The site on this HutD/Ves family protein from Caulobacteraceae posed a problem of mixed chemistry. Its strands carried aromatic and aliphatic side chains, while the adjoining loops presented prolines, backbone polar groups and charges. A binder had to cover this surface while compensating for the water it displaced.

The target sequence was: MITTVLPASERTATPWKNGGGVTREVAVWPPGSGLDDFDWRVSMAEVREPGAFSLFPGVERCLTVIEGGLRLTFGGGRAVSLNARSEPSIFPGDRACHGLPVGGAVVDLNVMVRRGRFRSQVERLSNARWRPIGDVALLIALEPLSVIEETRSDHRTTLGVLDGLICAFAPAPPPPTLQVGGRALGVSISAL

The starting minibinder, of 64 residues, was: MRIPPLKFRSPDGKEHPVPWPFARLRGSLPRRKRELRRVLRRARAKGYTLTPEEAELVREILAE

Here is the predicted structure of the unmutated complex.
């Protein structure tokens, strides 16, 4: 298993044009991709004001609230209320969606993949054994924690708040189980 | 086929944080080679490079 730490402190903040929030890219594939040509993209957003989400043709989006409360309203009037305990919300990135912060600013994680070409899964972890099932796994720490590869207990990685850990695995045997010593989000991304 | 994950470097010398996990891609060998060629083309268009050792490995893989 090859790992790379993605320090939260190294992320570039990109303010939104409307001034209602900030996005920080966590990871993107292939290297150098922008918003029009990524295969998949993981980002964090701070949502301060109500507003429409940008549309991404052919993208499936998975949104997970890290802090605060966010009400999503979709075309046709369907609405979902999300908070830091809610399951990740999966929806088409090319369908109209309006976000309303409730009771203050929201921090959320966004995983975007090309529909039909990639699949993602996001899981909430709390002091858990995690076996990632993707070609790429990304762990996001929600508090300071340690990550231990179960078959190599002498290999320990420490993460601060919102630090990421990218993991790449050999195709066989199955990916190793990770011991995650705190609250985290586990992201798995697979090619179809 | 087993290869180490390929690590792209940006024009300013920073390692791209996501290594290429070619060996974990599903599908036939020809499909995986096409995907490798596609990613290489896009990365190179943005000035990303591999080490000389990784480039040689890719050349060998694509020649098979």

Every binding judgement rested on assessing predicted interfaces, so structures and outcomes alike were computed rather than measured.

## Candidate 1

The starting design received P5->F/E35->Y/R42->I. Binder P5 had touched target I2 and A168, E35 had lain near target D39, and R42 had formed salt bridges with target D37 and D39. With these mutations in place, the binder was predicted to outbind the starting design, and it became the parent sequence.

F5 additionally reached target F169 and A170. Y35 hydrogen-bonded to target W29 and D39 and leaned on F118, while I42 rested against target P30, S33 and D37. Broader nonpolar contact and relief of acid-to-acid repulsion probably outweighed the lost salt bridges, although no mutation could be credited alone.

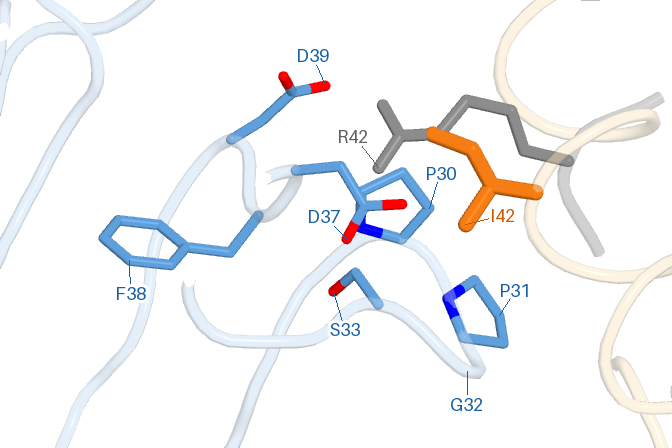
R42->I is shown near target P30, S33, D37 and D39, with the old side chain gray, the new one orange and target residues blue. These views use one predicted model apiece and draw its polar contacts as dashes; a bond that most other predictions lack is treated as absent in the text.

## Candidate 2

R32->Q/E60->R altered one residue in each binder helix, neither in stable contact with the target. The variant kept its predicted affinity, and the parent sequence stood. Neither replacement engaged the target, which probably explained the tolerance.

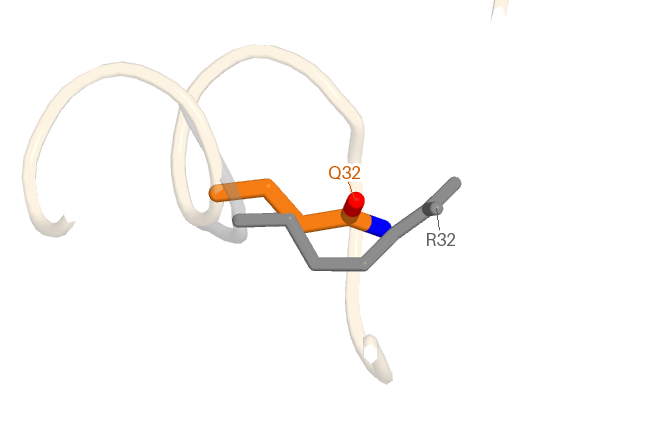
R32->Q is shown, with no target residue near enough to draw.

## Candidate 3

F8->L/A43->V/Y48->H changed three binder residues around target P31. F8 had also met target W29, Y48 had also met target G32, and A43 had only grazed the proline. The prediction marked this as probably a much worse binder.

All three replacements touched target P31 alone, and binder H16 lost its hydrogen bond to the target V28 backbone. The larger aromatic rings may have been needed to seat this region.

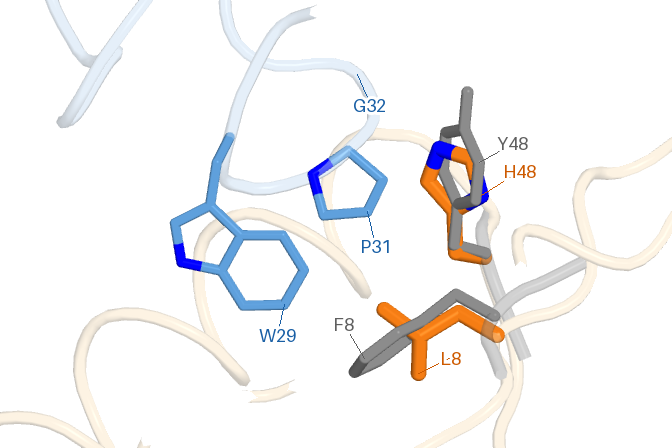
Y48->H and F8->L are shown with target W29, P31 and G32.

## Candidate 4

In R24->I/V39->S/Y48->F, the binder arginine had paired with target D135 and hydrogen-bonded to the A170 backbone. V39 had touched target W29 and P30, and Y48 target P31 and G32. The computed result was a regression from the parent sequence.

I24 made no lasting contact, whereas S39 and F48 kept their neighbours and S39 added a hydrogen bond to target W29. Loss of the arginine's polar interactions was the likeliest cause.

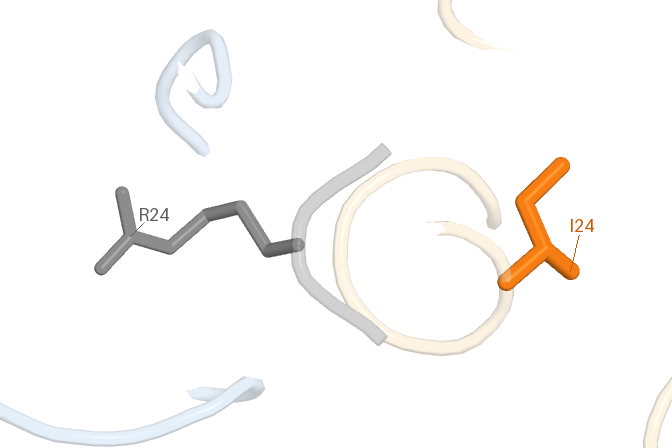
R24->I is shown with the old binder laid onto the new pose and no target residue near enough to draw.

## Candidate 5

Y35->E/K46->R replaced the binder tyrosine bonded to target W29 and D39 and the lysine bonded to the target G32 backbone. In the model, the variant looked like a worse binder than the parent sequence.

R46 kept the backbone bond and added a salt bridge to target D37. E35 paired with target R117 but again placed an acid beside target D39. That repulsion and the missing tyrosine contacts probably outweighed both new ion pairs.

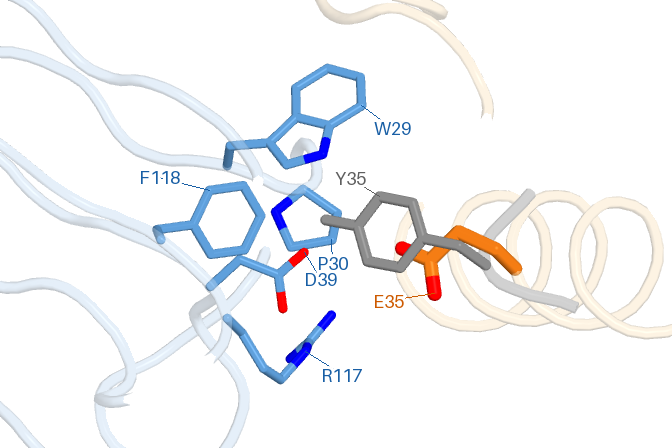
Y35->E is shown with target W29, D39, R117 and F118.

## Candidate 6

Of the binder residues changed by R32->Q/K46->R/E54->Q, only K46 had consistently met the target, at G32. Predicted engagement of the target intensified, and this candidate became the parent sequence.

R46 again bridged to target D37, and binder W20 gained contact with target W40, F118 and D135. Neither glutamine engaged the target. Arginine, whose broad charged group offers several hydrogen-bond donors, was the most plausible contributor, though it was not tested alone.

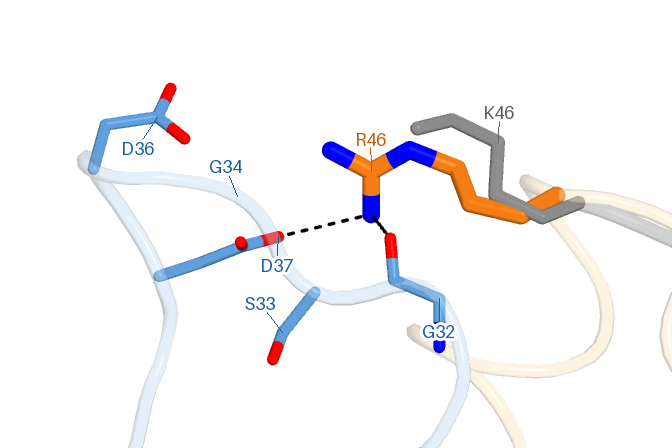
K46->R is shown with target G32, S33 and D37.

## Candidate 7

The next mutations were V18->S/W20->Y/R31->Q. Binder V18 and W20 had both touched target W29 and W40, with W20 extending to target F118, D135, V136, I189 and A191. R31 had bonded to the target L192 backbone. With these changes, the modelled binder appeared to fall far short of the parent sequence.

Neither S18 nor Y20 reached target W40, Y20 also missed target I189 and A191, and Q31 lost the backbone bond. Smaller, more polar side chains probably filled this hydrophobic patch poorly.

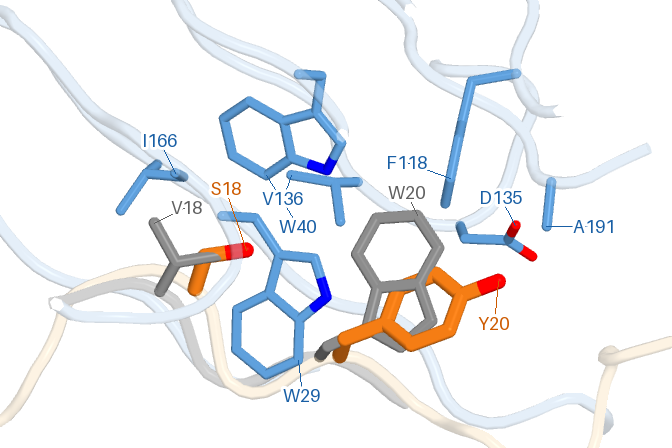
W20->Y and V18->S are shown with target W29, W40, F118 and V136.

## Candidate 8

In F5->N/R26->E/V39->I, binder F5 had covered target I2 and A168 through A170, V39 had touched target W29 and P30, and R26 had lacked a stable partner. The variant lost a great deal of predicted affinity.

N5 only brushed target F169, while I39 preserved the valine's contacts and E26 remained unengaged. Exchanging a phenyl ring for a small amide on a nonpolar surface seemed the main liability.

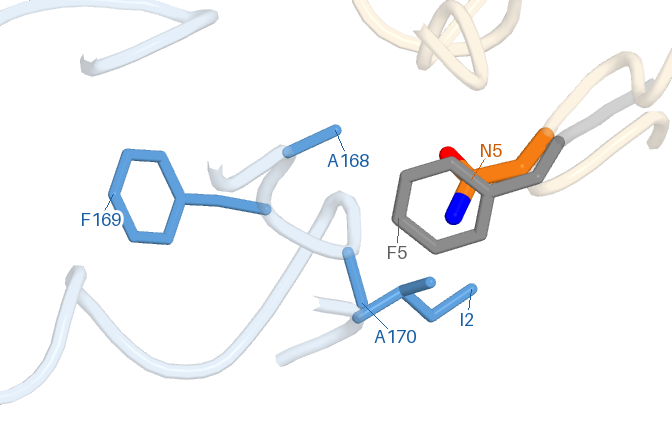
F5->N is shown with target I2, A168, F169 and A170.

## Candidate 9

P17->A/F22->Y changed binder loop residues that had rested on target L6 and W29, respectively. By prediction, this was probably a far weaker binder.

A17 only skimmed target T4 and I166, Y22 found no stable contact, and binder H16 lost its hold on target V28 and W29. The rigid proline may have positioned the adjacent histidine, although the two mutations were not separated.

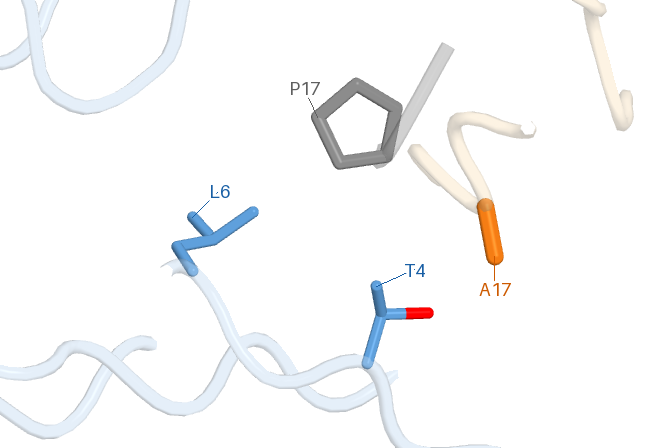
P17->A is shown with target T4 and L6.

## Candidate 10

Before F22->Y/I42->V/A43->I, binder F22 had touched target W29, I42 target P30, S33 and D37, and A43 target P31. The calculation registered a step back from the parent sequence.

Here Y22 hydrogen-bonded to target W40 and met W29, F118, D135 and V136, but binder W20 lost contact with target W40. V42 retained only target P30, and I43 stayed on target P31. Competition between the binder's rings, or reduced coverage at position 42, could have been responsible.

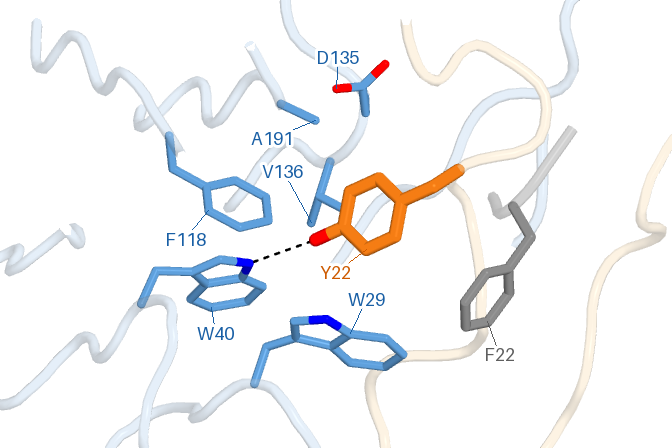
F22->Y is shown with target W29, W40, F118, D135 and V136.

## Candidate 11

F5->Y/Y35->F added a hydroxyl to the binder ring covering target I2 and A168 through A170, and removed the one bonded to target W29 and D39. The modelled variant looked weaker than the parent sequence.

Y5 hydrogen-bonded to the backbone of target A168 and A170 but no longer lay against F169. F35 made only glancing contacts, suggesting that the hydroxyl had held that ring in place. Either mutation could have contributed.

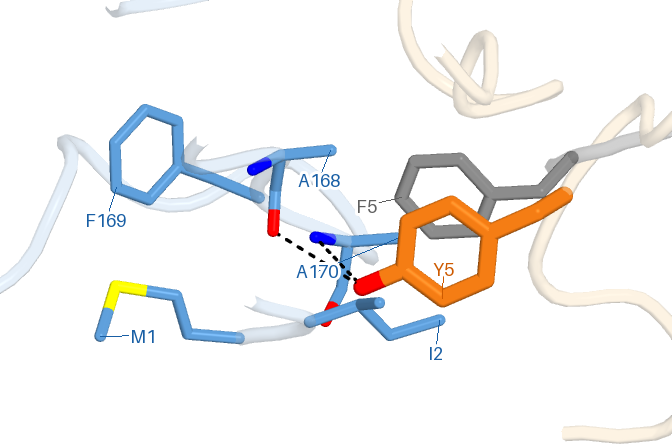
F5->Y is shown with target I2, A168, F169 and A170.

## Candidate 12

P17->S/R24->I/Y35->F replaced the binder proline on target L6, the arginine paired with target D135, and the tyrosine bonded to target W29 and D39. Predicted engagement waned sharply.

The binder could not be placed reliably, so no new contacts could be assigned. Each position had featured in an earlier unfavourable candidate, and the penalties may have accumulated.

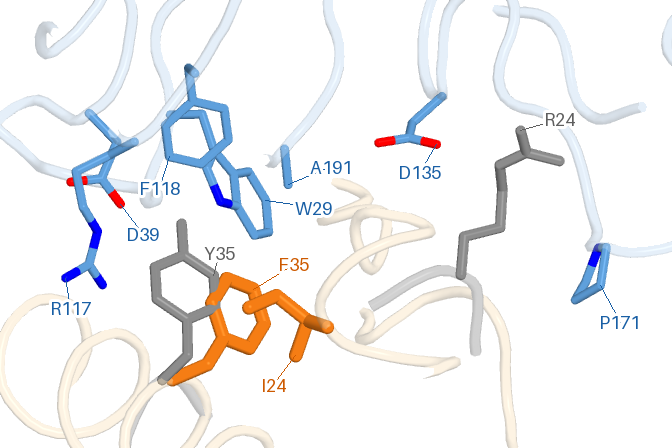
R24->I and Y35->F are shown near target W29, D39, D135 and P171, with the variant laid onto the earlier design's pose.

## Candidate 13

In V18->A/Y35->Q, binder V18 had lain against target W29 and W40, and Y35 had engaged target W29, D39 and F118. With both mutations present, the binder was predicted to underperform the parent sequence by a wide margin.

A18 scarcely reached the tryptophans, and Q35 held no stable contact. Alanine was probably too short, and a flexible amide apparently could not substitute for a hydroxyl carried on a ring.

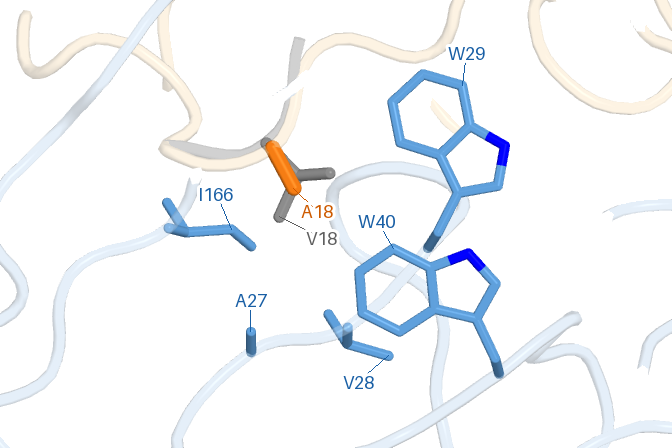
V18->A is shown with target W29, W40 and I166.

## Candidate 14

H16->L/A43->I/Y48->G altered three binder residues bordering target P31. H16 had also bonded to the target V28 backbone and touched W29, while Y48 had covered target G32. The variant's computed affinity fell steeply.

L16 only grazed target P31, I43 kept that contact, and G48 had none. Since leucine has no side-chain hydrogen-bonding group and glycine no side chain, the binder probably lost two supports at once.

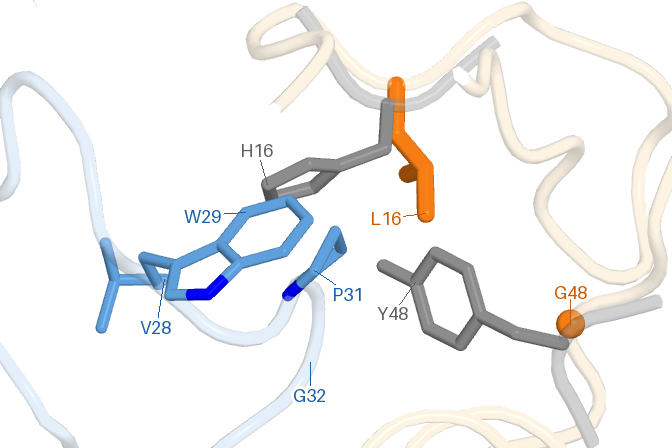
H16->L and Y48->G are shown with target V28, W29, P31 and G32.

## Candidate 15

F5->M/F8->I/Y35->F changed three binder aromatics, which had contacted the target around I2 and F169, at W29 and P31, and around D39, respectively. The prediction indicated what was probably a much poorer binder.

No dependable binding arrangement emerged, leaving no contacts to explain the result. It suggested that hydrophobicity alone was insufficient across these positions.

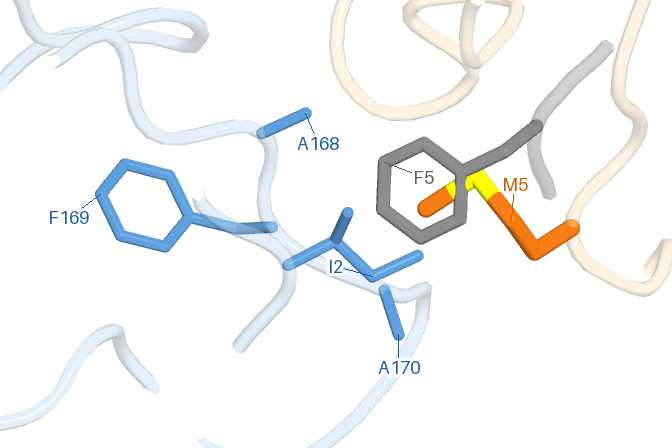
F5->M is shown with target I2, A168, F169 and A170.

## Candidate 16

In F8->N/A23->S, binder F8 had spanned target W29 and P31, and A23 had touched target P171. The predicted result was a large regression from the parent sequence.

S23 preserved its contact, but N8 left target W29 and hardly met P31. Binder H16 and W20 also lost some packing. As with leucine at position 8, removing the ring appeared to loosen nearby contacts.

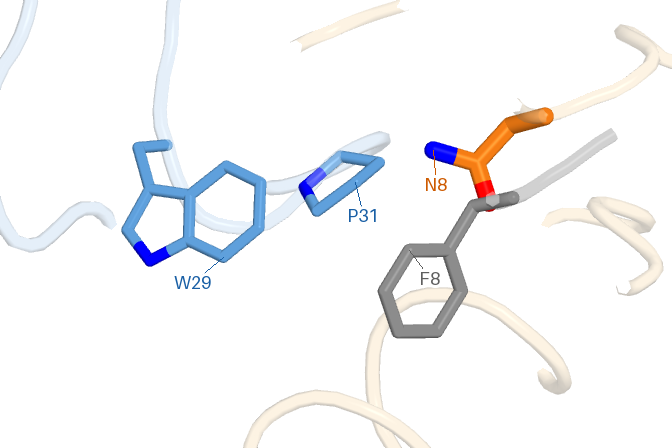
F8->N is shown with target W29 and P31.

## Candidate 17

Before L25->A/R26->Y/A43->M, binder L25 had brushed target A191, R26 had been unengaged, and A43 had touched target P31. The variant looked, by calculation, like a poorer binder than the parent sequence.

A25 made no stable contact, Y26 grazed target F118, and M43 remained on target P31. Elsewhere, binder F5 lost target A168 and F169, and binder W20 lost target W40. The local contacts did not explain the outcome, which may have been indirect.

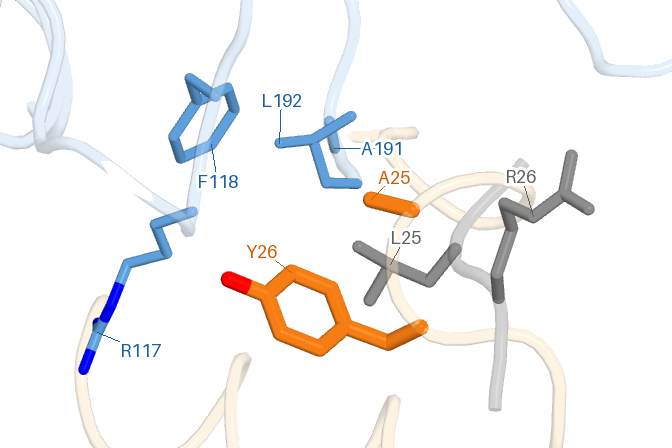
R26->Y and L25->A are shown with target R117, F118, A191 and L192.

## Candidate 18

P19->A/T51->P exchanged a binder proline resting on target I2 and A168 and a loop threonine with no stable target contact. Modelled engagement strengthened, and both mutations were kept.

A19 touched those residues only lightly, and P51 stayed unengaged. However, binder P17 gained target T4, V18 gained target I166, and R26 hydrogen-bonded to the target A191 backbone. Altered backbone flexibility may have let the binding loop settle more closely, though neither mutation was isolated.

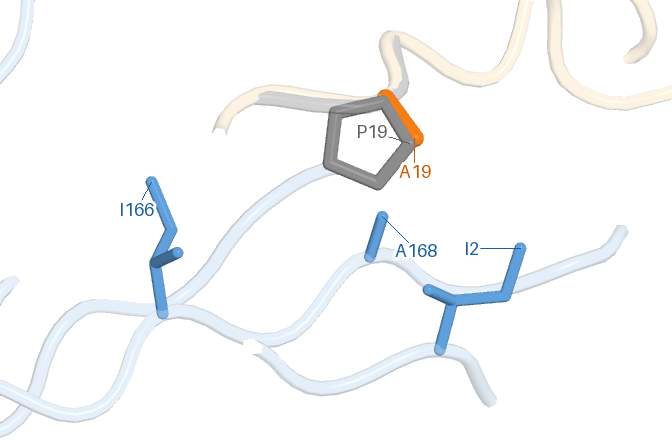
P19->A is shown with target I2, I166 and A168.

## Requirements of the site

Candidate 18 was the best design overall and was predicted to bind far better than the start. It carried P5->F/P19->A/R32->Q/E35->Y/R42->I/K46->R/T51->P/E54->Q.

Its sequence was: MRIPFLKFRSPDGKEHPVAWPFARLRGSLPRQKRYLRRVLRIARARGYTLPPEQAELVREILAE

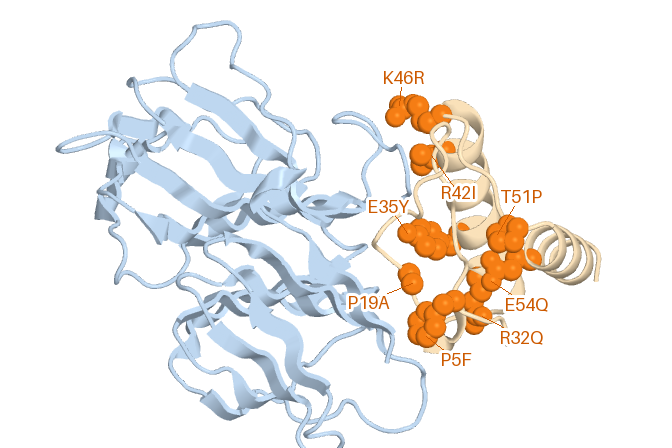
The final complex is shown with the target pale blue, the binder pale orange and side chains differing from the start as orange spheres.

The predictions favoured a binder loop that covered the target's nonpolar surface, with phenylalanine at 5 over target I2 and F169, phenylalanine at 8 across target W29 and P31, and valine at 18 and tryptophan at 20 against target W29 and W40. They also favoured histidine at 16 bonded to the target V28 backbone, with proline beside it. Further along the binder, they preferred tyrosine at 35 bonded to target W29 and D39, and isoleucine at 42 and tyrosine at 48 along the target loop from P30 to S33. Arginines at 24 and 46 each combined a backbone hydrogen bond with a salt bridge, to target D135 and D37 respectively.

Because mutations came in groups, these preferences remained inferences. The predictions disfavoured an acid facing target D39, loss of the hydroxyl at binder position 35, and smaller or more polar replacements for the side chains at binder positions 5, 8, 18 and 20.